The target is the cell division protein SepF from Methanobrevibacter.

Target sequence: MSFIDTLKRSLGFDEETREPVTSEYADDILENDFYIAPEQPFYEIILIRPRTVDDMDYVFDQIVEENNPVIVDLAFLENEGPDPFQMAGEKIKILRKEYKAEAISLCKGPDKNMIILTPPRIKIIKKE

Starting antibody Fv, numbered sequentially along each chain: VH: QVQLKQSDAELVKPGASVKISCKASGYNSRRSFMHWVKQKPEQGLDWIGYIFPGSGFTKYNEKFKDKVTLTADKSSSTASMHLNSLTSEDSAVYFCKRMFRDHEYWGQGTTLTVSS VL: DILMTQSHKFMSTSVGDRVSITCKASQDIGNDLAWYQQKPGRSPKVLIYSARLRATGVPDRFTGSGSGTDFTLTISNVQSEDLTDYFCQQDYDDPWTFGVGTKLELK

Here is the predicted structure of the unmutated complex.
């Protein structure tokens, strides 16, 4: 199995795009008689570019303990070589399998390889 | 320091039921699964299933779905495995396992002996 | 279920030797394979995850290799504490399954 194929499997790209239009716009705040405010005062989306594999510990803590989405730019680790990149991929796999996080690629270019990781309570909706 | 402490060895008769417990200490995230594994010397290791202590969600290996019930008590940081209708085939060492980040932590094992 | 086969239940070796333990999956599992060590009366300890990545604190003499269906754990410069049991395990698909183990013995 190629290195690229291993990464794609680790990230778990979702190929399905058939979401009903009305379900994408379903109002999840929409009790006309009352409004239930979120318990958190703010939602944070964390952006990090790990420079070592150990920087992924912060990503774990944000997803698992803080319930925050994280945008991870893997470009630095990818440039360090196949081993650091594969180790980061394995940690993302653990987040997906053991913690039910979602992972979706945002962009890939010469100096960036960005994915978004979300905790189970935050669903990513792809709108075409 | 993360630790998983399991209940003591059990000697039980066929047809009985038993509860094996696993208490987490040190770090105990409600957002990581507690896994259970069976080990027989001749047959190796079998994954039994897991429980998500936060919600109580469980998943079972089909092989064990009619034998095993997994529960968790968040207030005591204790997960439990209930085995019913015991036979000699259930004699084994049972382990609990969980993750903290990417590190695995195993209980010490609980030996179950089913004997007439 | 994915069957994990370790072809040798026992292997004889000497301290200082190099030994290789094999594991075969019944289908392509990519790199989704772990190697465990288990000493008598103890719980399993992960040595290698993702086929080749050494777990924290595991000595360099333990090396994992392979992908797809054929996997190998290699122990170079065998130490006396290495004369114990080794299992492979796949986490590609539920249910997770284990090899029956290979016991390293003194020649």
């Amino acid at each position: 199995m190629s290195f690229i194929d291993t990464l794609k499997r680790s990230l778990g790209f979702d190929e399905e795009t058939r979401e009903p239009v009305t379900s994408e716009y379903a109002d999840d705040i929409l009790e006309n008689d009352f409004y239930i405010a979120p318990e958190q005062p703010f939602y944070e989306i964390i952006l990090i570019r790990p420079r070592t594999v150990d920087d992924m510990d912060y990503v774990f803590d944000q997803i698992v303990e803080e319930n925050n989405p994280v945008i991870v730019d893997l470009a630095f680790l990818e440039n360090e070589g196949p081993d650091p990149f594969q180790m980061a991929g394995e940690k993302i796999k653990i987040l997906r399998k053991e913690y039910k996080a979602e992972a979706i690629s945002l962009c890939k270019g010469p100096d960036k390889n960005m994915i978004i990781l979300t905790p189970p309570r935050i669903k990513i909706i792809k709108k075409e | 320091q993360v630790q998983l402490k399991q209940s003591d060895a059990e000697l039980v008769k066929p047809g009985a039921s038993v509860k094996i417990s696993c208490k987490a200490s040190g770090y105990n995230s409600r957002r990581s699964f507690m896994h259970w594994v069976k080990q027989k010397p001749e047959q190796g290791l079998d994954w039994i299933g897991y429980i998500f202590p936060g919600s109580g969600f469980t998943k079972y290996n089909e092989k064990f779905k009619d034998k095993v019930t997994l529960t968790a008590d968040k207030s005591s940081s204790t997960a439990s495995m209930h085995l019913n209708s015991l036979t000699s085939e259930d004699s084994a060492v049972y382990f609990c396992k969980r993750m903290f980040r990417d590190h695995e932590y195993w209980g010490q094992g609980t030996t179950l002996t089913v004997s007439s | 279920d994915i069957l994990m086969t370790q072809s040798h239940k026992f292997m004889s070796t000497s301290v200082g030797d190099r030994v290789s333990i094999t594991c075969k999956a019944s289908q392509d599992i990519g790199n989704d394979l772990a190697w465990y060590q288990q000493k008598p009366g103890r719980s399993p300890k992960v040595l290698i995850y993702s086929a080749r990545l050494r777990a924290t604190g595991v000595p360099d003499r333990f090396t994992g290799s392979g992908s797809g269906t054929d996997f190998t754990l290699t122990i170079s410069n065998v130490q006396s504490e290495d004369l114990t049991d080794y299992f492979c395990q796949q986490d590609y698909d539920d249910p997770w399954t284990f090899g029956v183990g290979t016991k390293l013995e003194l020649k």

All structures and binding changes described here were predicted by computer, not measured.

The first trial made VL D32W in CDR-L1 of the starting design, which had no reliable docked position and so no assignable contacts. Predicted binding was reduced. The variant did not dock reliably either, leaving the cause unclear.

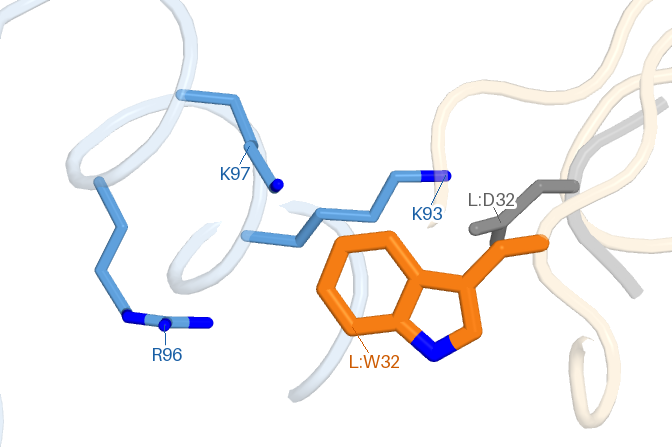
VL D32W near target Lys93, Arg96 and Lys97, with the old side chain gray, the new one orange and the target blue. Throughout, dashed lines are the polar contacts of just the one model drawn; the text goes by what most predictions agree on, which may be fewer bonds.

Trial 2 combined VH R31K and VL D28N, again without known contacts for the old residues. Predicted binding improved, and this became the best design so far. The Fv now had a defined pose, with VH Lys31 resting on target Val64 and hydrogen bonding to its backbone. VL Asn28 made no lasting contact, so the lysine was the likelier contributor, though neither was tested alone.

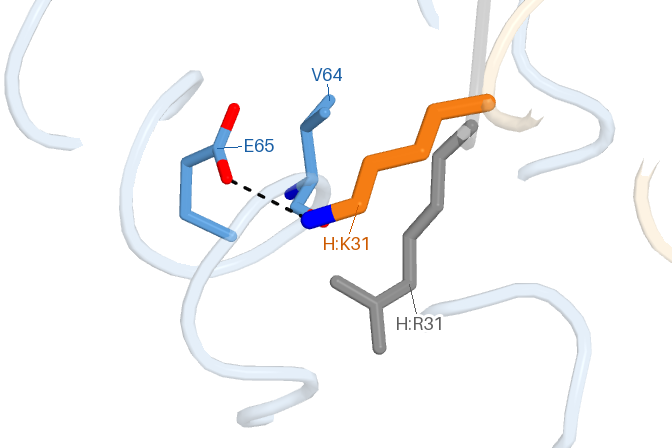
VH R31K beside target Val64 and Glu65.

Trial 3 tried VH S32M and VL D91F. VH Ser32 had packed against target Tyr99, while VL Asp91 had a salt bridge to target Lys93 and a backbone hydrogen bond to Lys97. Predicted binding fell sharply, and the pose became uncertain. Crowding at Tyr99 or loss of the charge pair could explain it.

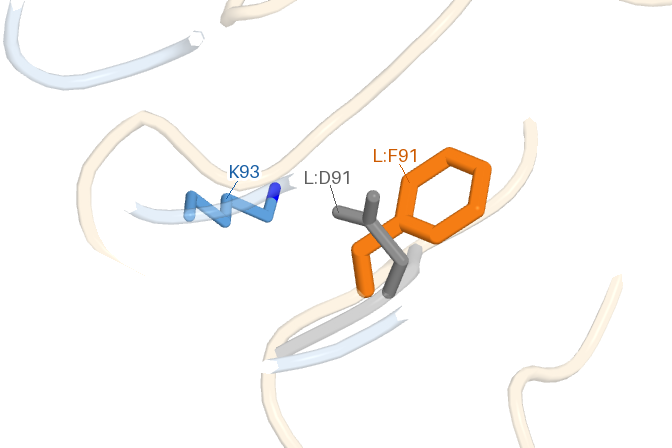
VL D91F near target Lys93, overlaid on the earlier pose.

Trial 4 changed the same residues with VH S32D and VL D91K. These too were predicted to weaken binding greatly, leaving no dependable pose. Each risked repulsion: the aspartate near target Glu98, the lysine near target Lys93.

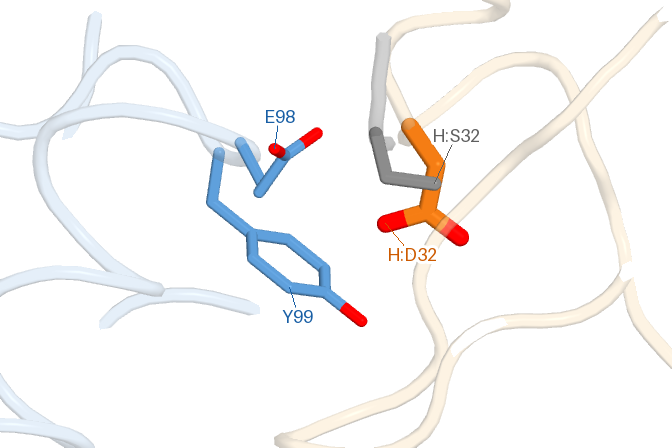
VH S32D near target Glu98 and Tyr99, overlaid on the earlier pose.

Trial 5 paired VH M99Y with VL R52N. The methionine had lain against target Ile94 and Glu98, and the arginine had contacted target Gln86 and formed a salt bridge with Asp83. Predicted binding was greatly reduced. Without a reliable pose, the effect of added bulk could not be separated from that of lost charge.

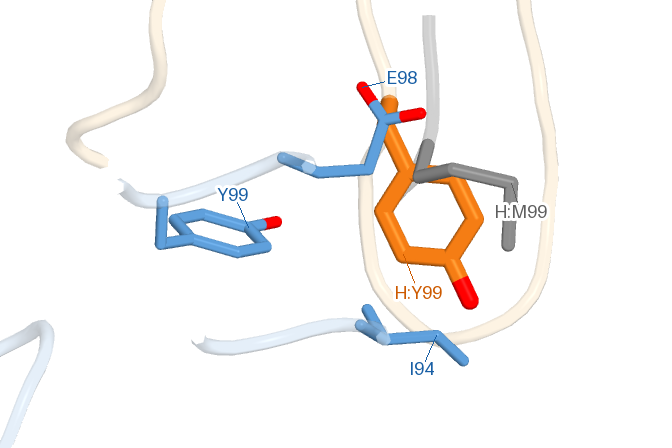
VH M99Y near target Ile94, Glu98 and Tyr99.

Trial 6 introduced VH F52Y and R101I. Phe52 had touched target Lys100, while Arg101 had packed on target Phe60 and paired with Asp61. The pair was predicted to weaken binding severely, and docking became uncertain. Short, branched isoleucine may have covered that patch poorly.

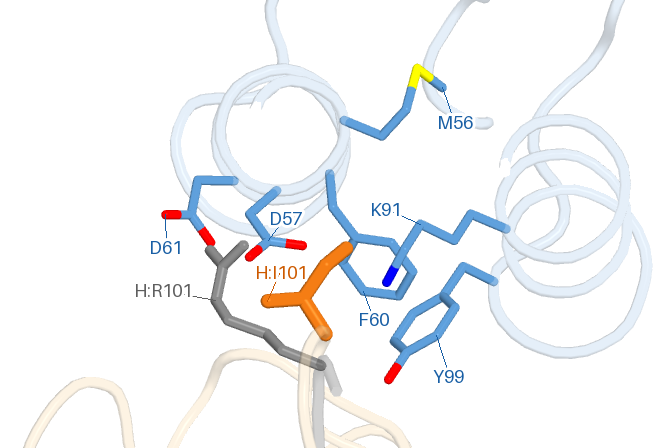
VH R101I near target Asp57, Phe60, Asp61 and Tyr99.

Trial 7 made only VH S32A, at the serine against target Tyr99. Predicted binding was essentially unchanged, and the serine was retained. Alanine kept the contact, and VH Lys31 also reached Tyr99, suggesting that the hydroxyl was dispensable.

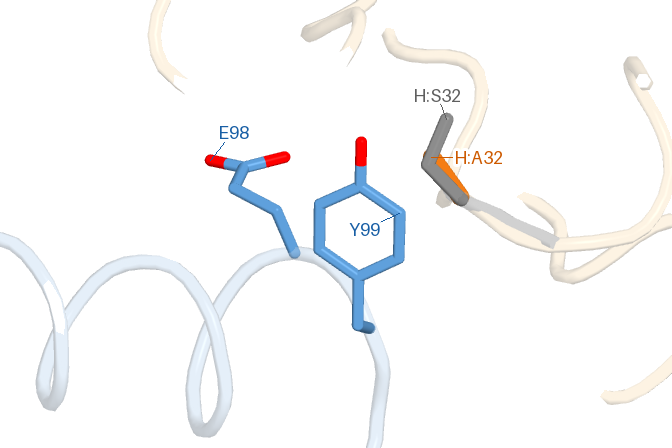
VH S32A beside target Glu98 and Tyr99.

Trial 8 used VH S32E and VL D91T, revisiting the contacts with target Tyr99 and Lys93. Predicted binding dropped steeply, with no settled pose. Like trials 3 and 4, it both enlarged VH residue 32 and removed the VL acid, so either could have been responsible.

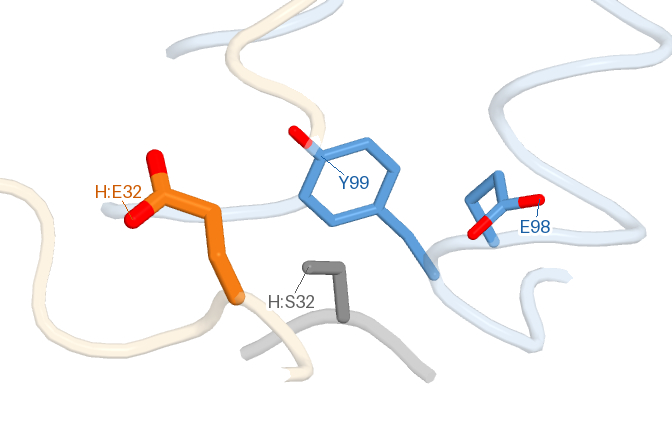
VH S32E near target Glu98 and Tyr99.

Trial 9 tested VH F33L. The phenylalanine had packed on target Lys97, Glu98 and Lys100, with a backbone-to-backbone hydrogen bond to Glu98. This mutation was predicted to strengthen binding greatly and was carried forward. Leucine kept that bond and the packing on Glu98 and Lys100. VH Tyr50 gained a hydrogen bond to Lys100, while VH Met99 lost its backbone bond to target Tyr99. The smaller side chain probably let the surfaces fit better.

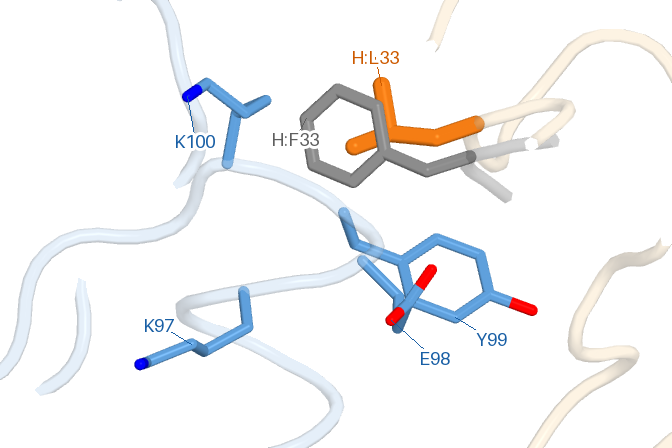
VH F33L among target Lys97, Glu98, Tyr99 and Lys100.

Trial 10 combined VH L33I, at that new leucine, with VH F52W, where the phenylalanine no longer touched the target consistently. Predicted binding was much reduced. Isoleucine preserved leucine's contacts and tryptophan reached target Tyr25, Lys100 and Pro120, but VL lost contacts with target Gln86 and Lys97. The bulky ring or the branched isoleucine may have disturbed the seating of the Fv.

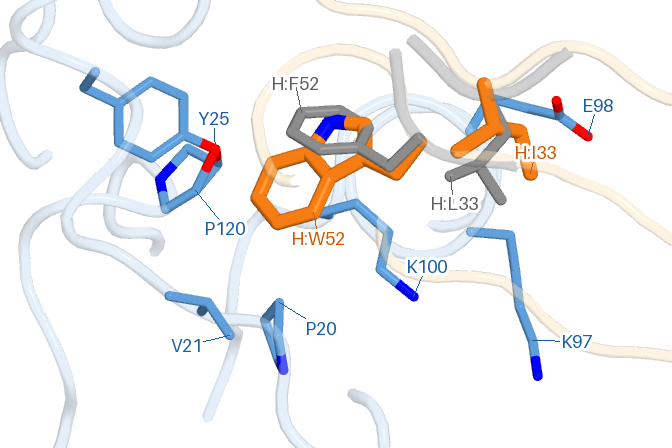
VH F52W and L33I near target Tyr25, Glu98, Lys100 and Pro120, with the old binder overlaid on the new pose.

Trial 11 made VH F52Y and G54E, at positions without stable target contacts. Predicted binding stayed about the same, and neither was kept. VH Tyr52 packed on target Lys100, but VH Tyr50 lost its bond to that lysine, perhaps an even trade. VH Glu54 found no partner.

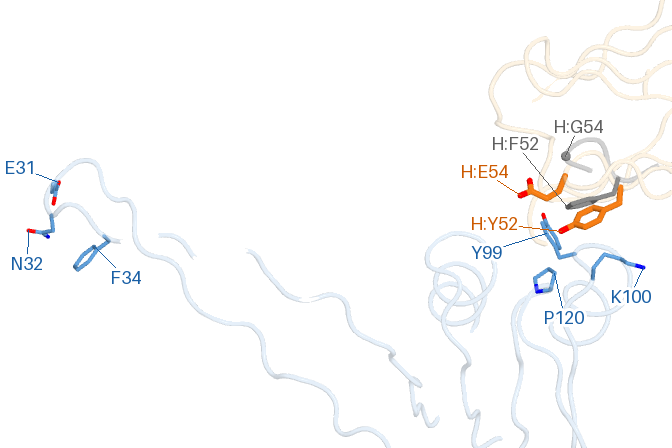
VH F52Y and G54E near target Tyr99, Lys100 and Pro120.

Trial 12 joined VH G54W, at the noncontacting glycine, with VH R101F, at the arginine on target Phe60 and Asp61. Predicted binding hardly moved, so the best design so far stood. Tryptophan touched target Pro120 and Arg121, and phenylalanine packed on Asp57 and Phe60. The added packing may have offset the lost salt bridge.

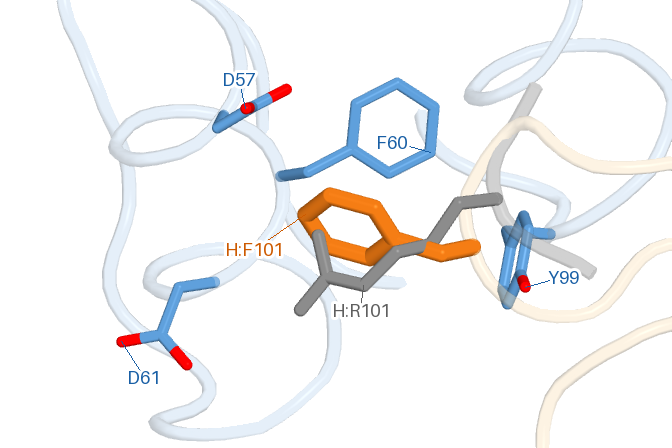
VH R101F beside target Asp57, Phe60, Asp61 and Tyr99.

Trial 13 paired VH N28L, at a residue with no regular contact, with VL R52N, at the arginine engaging target Asp83 and Gln86. The mutations were predicted to weaken binding. Leucine contacted nothing steadily. Asparagine still hydrogen bonded to Gln86, but the Asp83 salt bridge disappeared, as did the bonds from VL Ser50 to Gln86. Together with trial 5, this suggested that the arginine helped anchor CDR-L2.

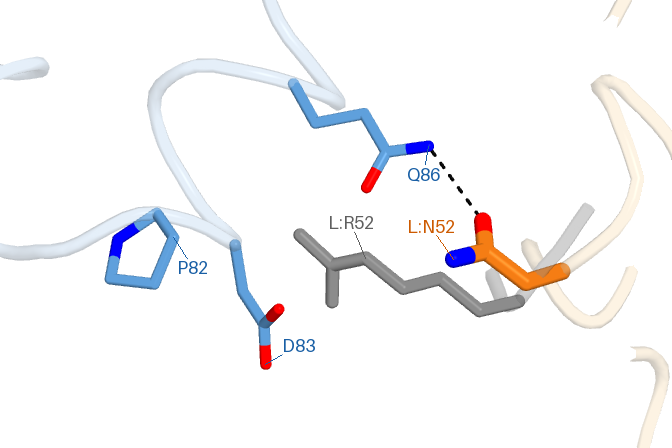
VL R52N near target Pro82, Asp83 and Gln86.

Trial 14 tried VL N31S and Y49F. Asn31 had grazed target Gln86, and framework Tyr49 had rested on target Glu90. Predicted binding was about level, and both were set aside. Serine likewise only brushed Gln86, while phenylalanine packed on Met87 and Glu90, so the ring apparently mattered more than its hydroxyl.

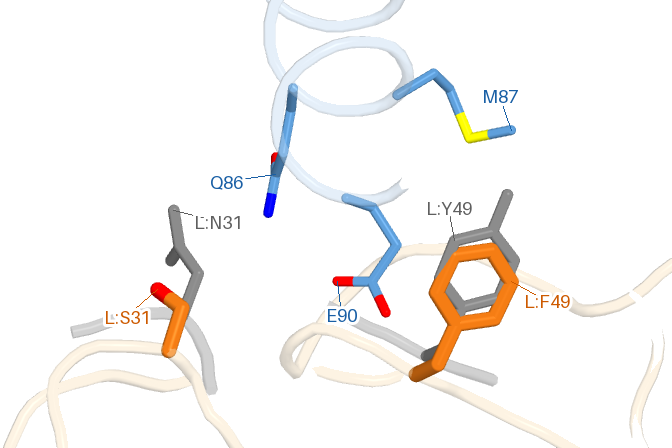
VL Y49F and N31S beside target Gln86, Met87 and Glu90.

Trial 15 introduced VH Y50E and R101Y, replacing the tyrosine bonded to target Lys100 and the arginine on target Phe60 and Asp61. Predicted binding improved, and both joined the best design so far. Glutamate formed a salt bridge with Lys100. The new tyrosine spread across Phe60, Asp61 and Val64 and hydrogen bonded to Asp61, combining ring packing with a polar bond that phenylalanine could not offer. Either mutation, or both, could have supplied the gain.

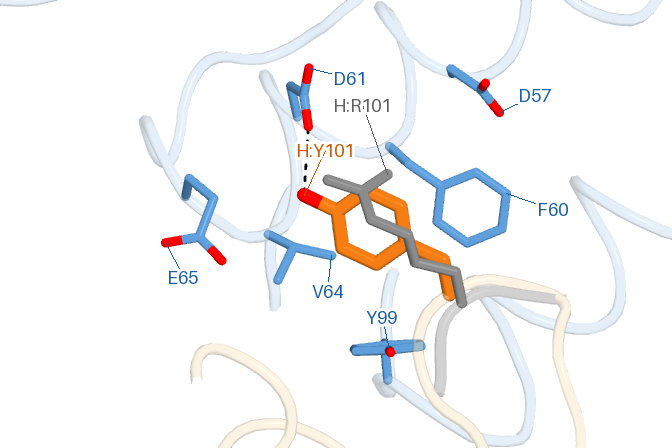
VH R101Y among target Phe60, Asp61, Val64 and Tyr99.

Trial 16 made VH K31R and VL R52S. The lysine had contacted target Val64 and Tyr99, and the arginine had bonded to target Asp83 and Gln86. Predicted binding was strongly reduced. The pose shifted: VH Arg31 kept the bond to the Val64 backbone but lost the packing, and VL Ser52 scarcely reached Gln86. Both ends of the interface probably loosened.

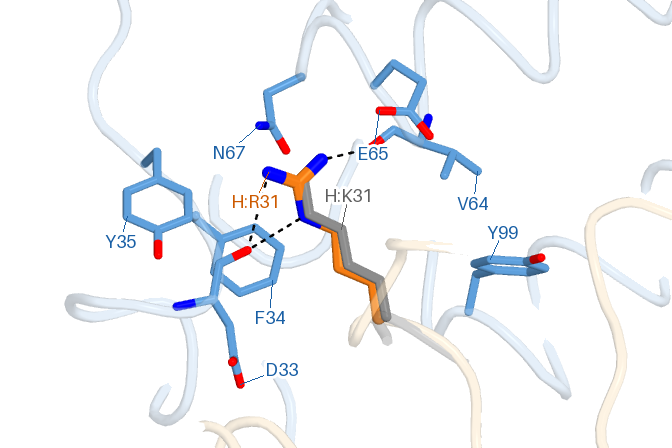
VH K31R near target Val64, Glu65 and Tyr99, with the old binder overlaid on the new pose.

Trial 17 combined VH M99Y and D102S. Met99 had packed on target Ile94 and Glu98, while Asp102 had paired with target Lys91 but sat close to the like-charged Asp57. The mutations were predicted to strengthen binding and were kept. Tyrosine preserved the packing and added a backbone hydrogen bond to target Tyr99, and VH Phe52 regained contact with target Lys100. Serine hydrogen bonded to Lys91, plausibly holding that partner without repelling Asp57. The loss with M99Y in trial 5 may therefore have reflected VL R52N or the earlier background.

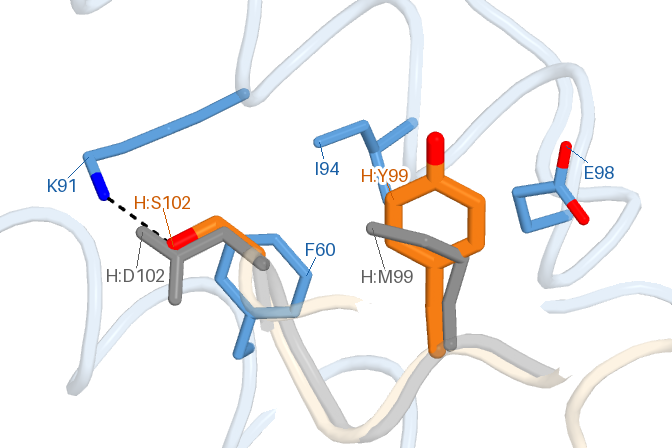
VH M99Y and D102S near target Phe60, Lys91, Ile94 and Glu98.

The best design overall carried VH R31K, F33L, Y50E, M99Y, R101Y and D102S, plus VL D28N. It had a confidently modelled interface and far better predicted binding than the start.

Final sequence: VH: QVQLKQSDAELVKPGASVKISCKASGYNSRKSLMHWVKQKPEQGLDWIGEIFPGSGFTKYNEKFKDKVTLTADKSSSTASMHLNSLTSEDSAVYFCKRYFYSHEYWGQGTTLTVSS VL: DILMTQSHKFMSTSVGDRVSITCKASQNIGNDLAWYQQKPGRSPKVLIYSARLRATGVPDRFTGSGSGTDFTLTISNVQSEDLTDYFCQQDYDDPWTFGVGTKLELK

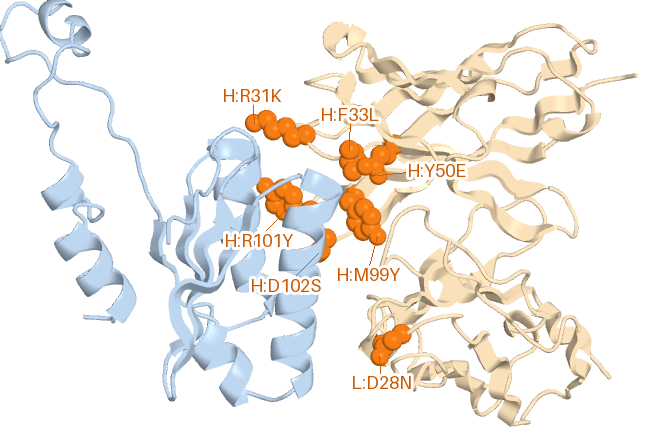
The final complex, with the target pale blue, the binder pale orange and the mutated side chains as orange spheres.

Against SepF, the predictions favored a close fit around target Glu98, Tyr99 and Lys100. The clearest preference was leucine over phenylalanine at VH 33, supported by a small residue at VH 32, VH His35 bonding to Glu98, and glutamate at VH 50 facing Lys100. Target Phe60, Asp61 and Val64 suited tyrosine at VH 101, with lysine at VH 31 also on Val64. Tyrosine at VH 99 covered target Ile94, alongside neutral, polar serine at VH 102 for target Lys91. These preferences mostly came from paired mutations and were less certain individually.

On VL, the predictions favored keeping Asp32 and Asp91 opposite target Lys93, despite nearby Glu90, an aromatic ring at 49 against Glu90, and Ser50 and Arg52 at target Gln86. They argued against combining a larger VH 32 with loss of VL Asp91, shortening VL Arg52, or pairing VH Ile33 with Trp52. Extra contacts at the rim, toward target Pro120, brought no predicted gain.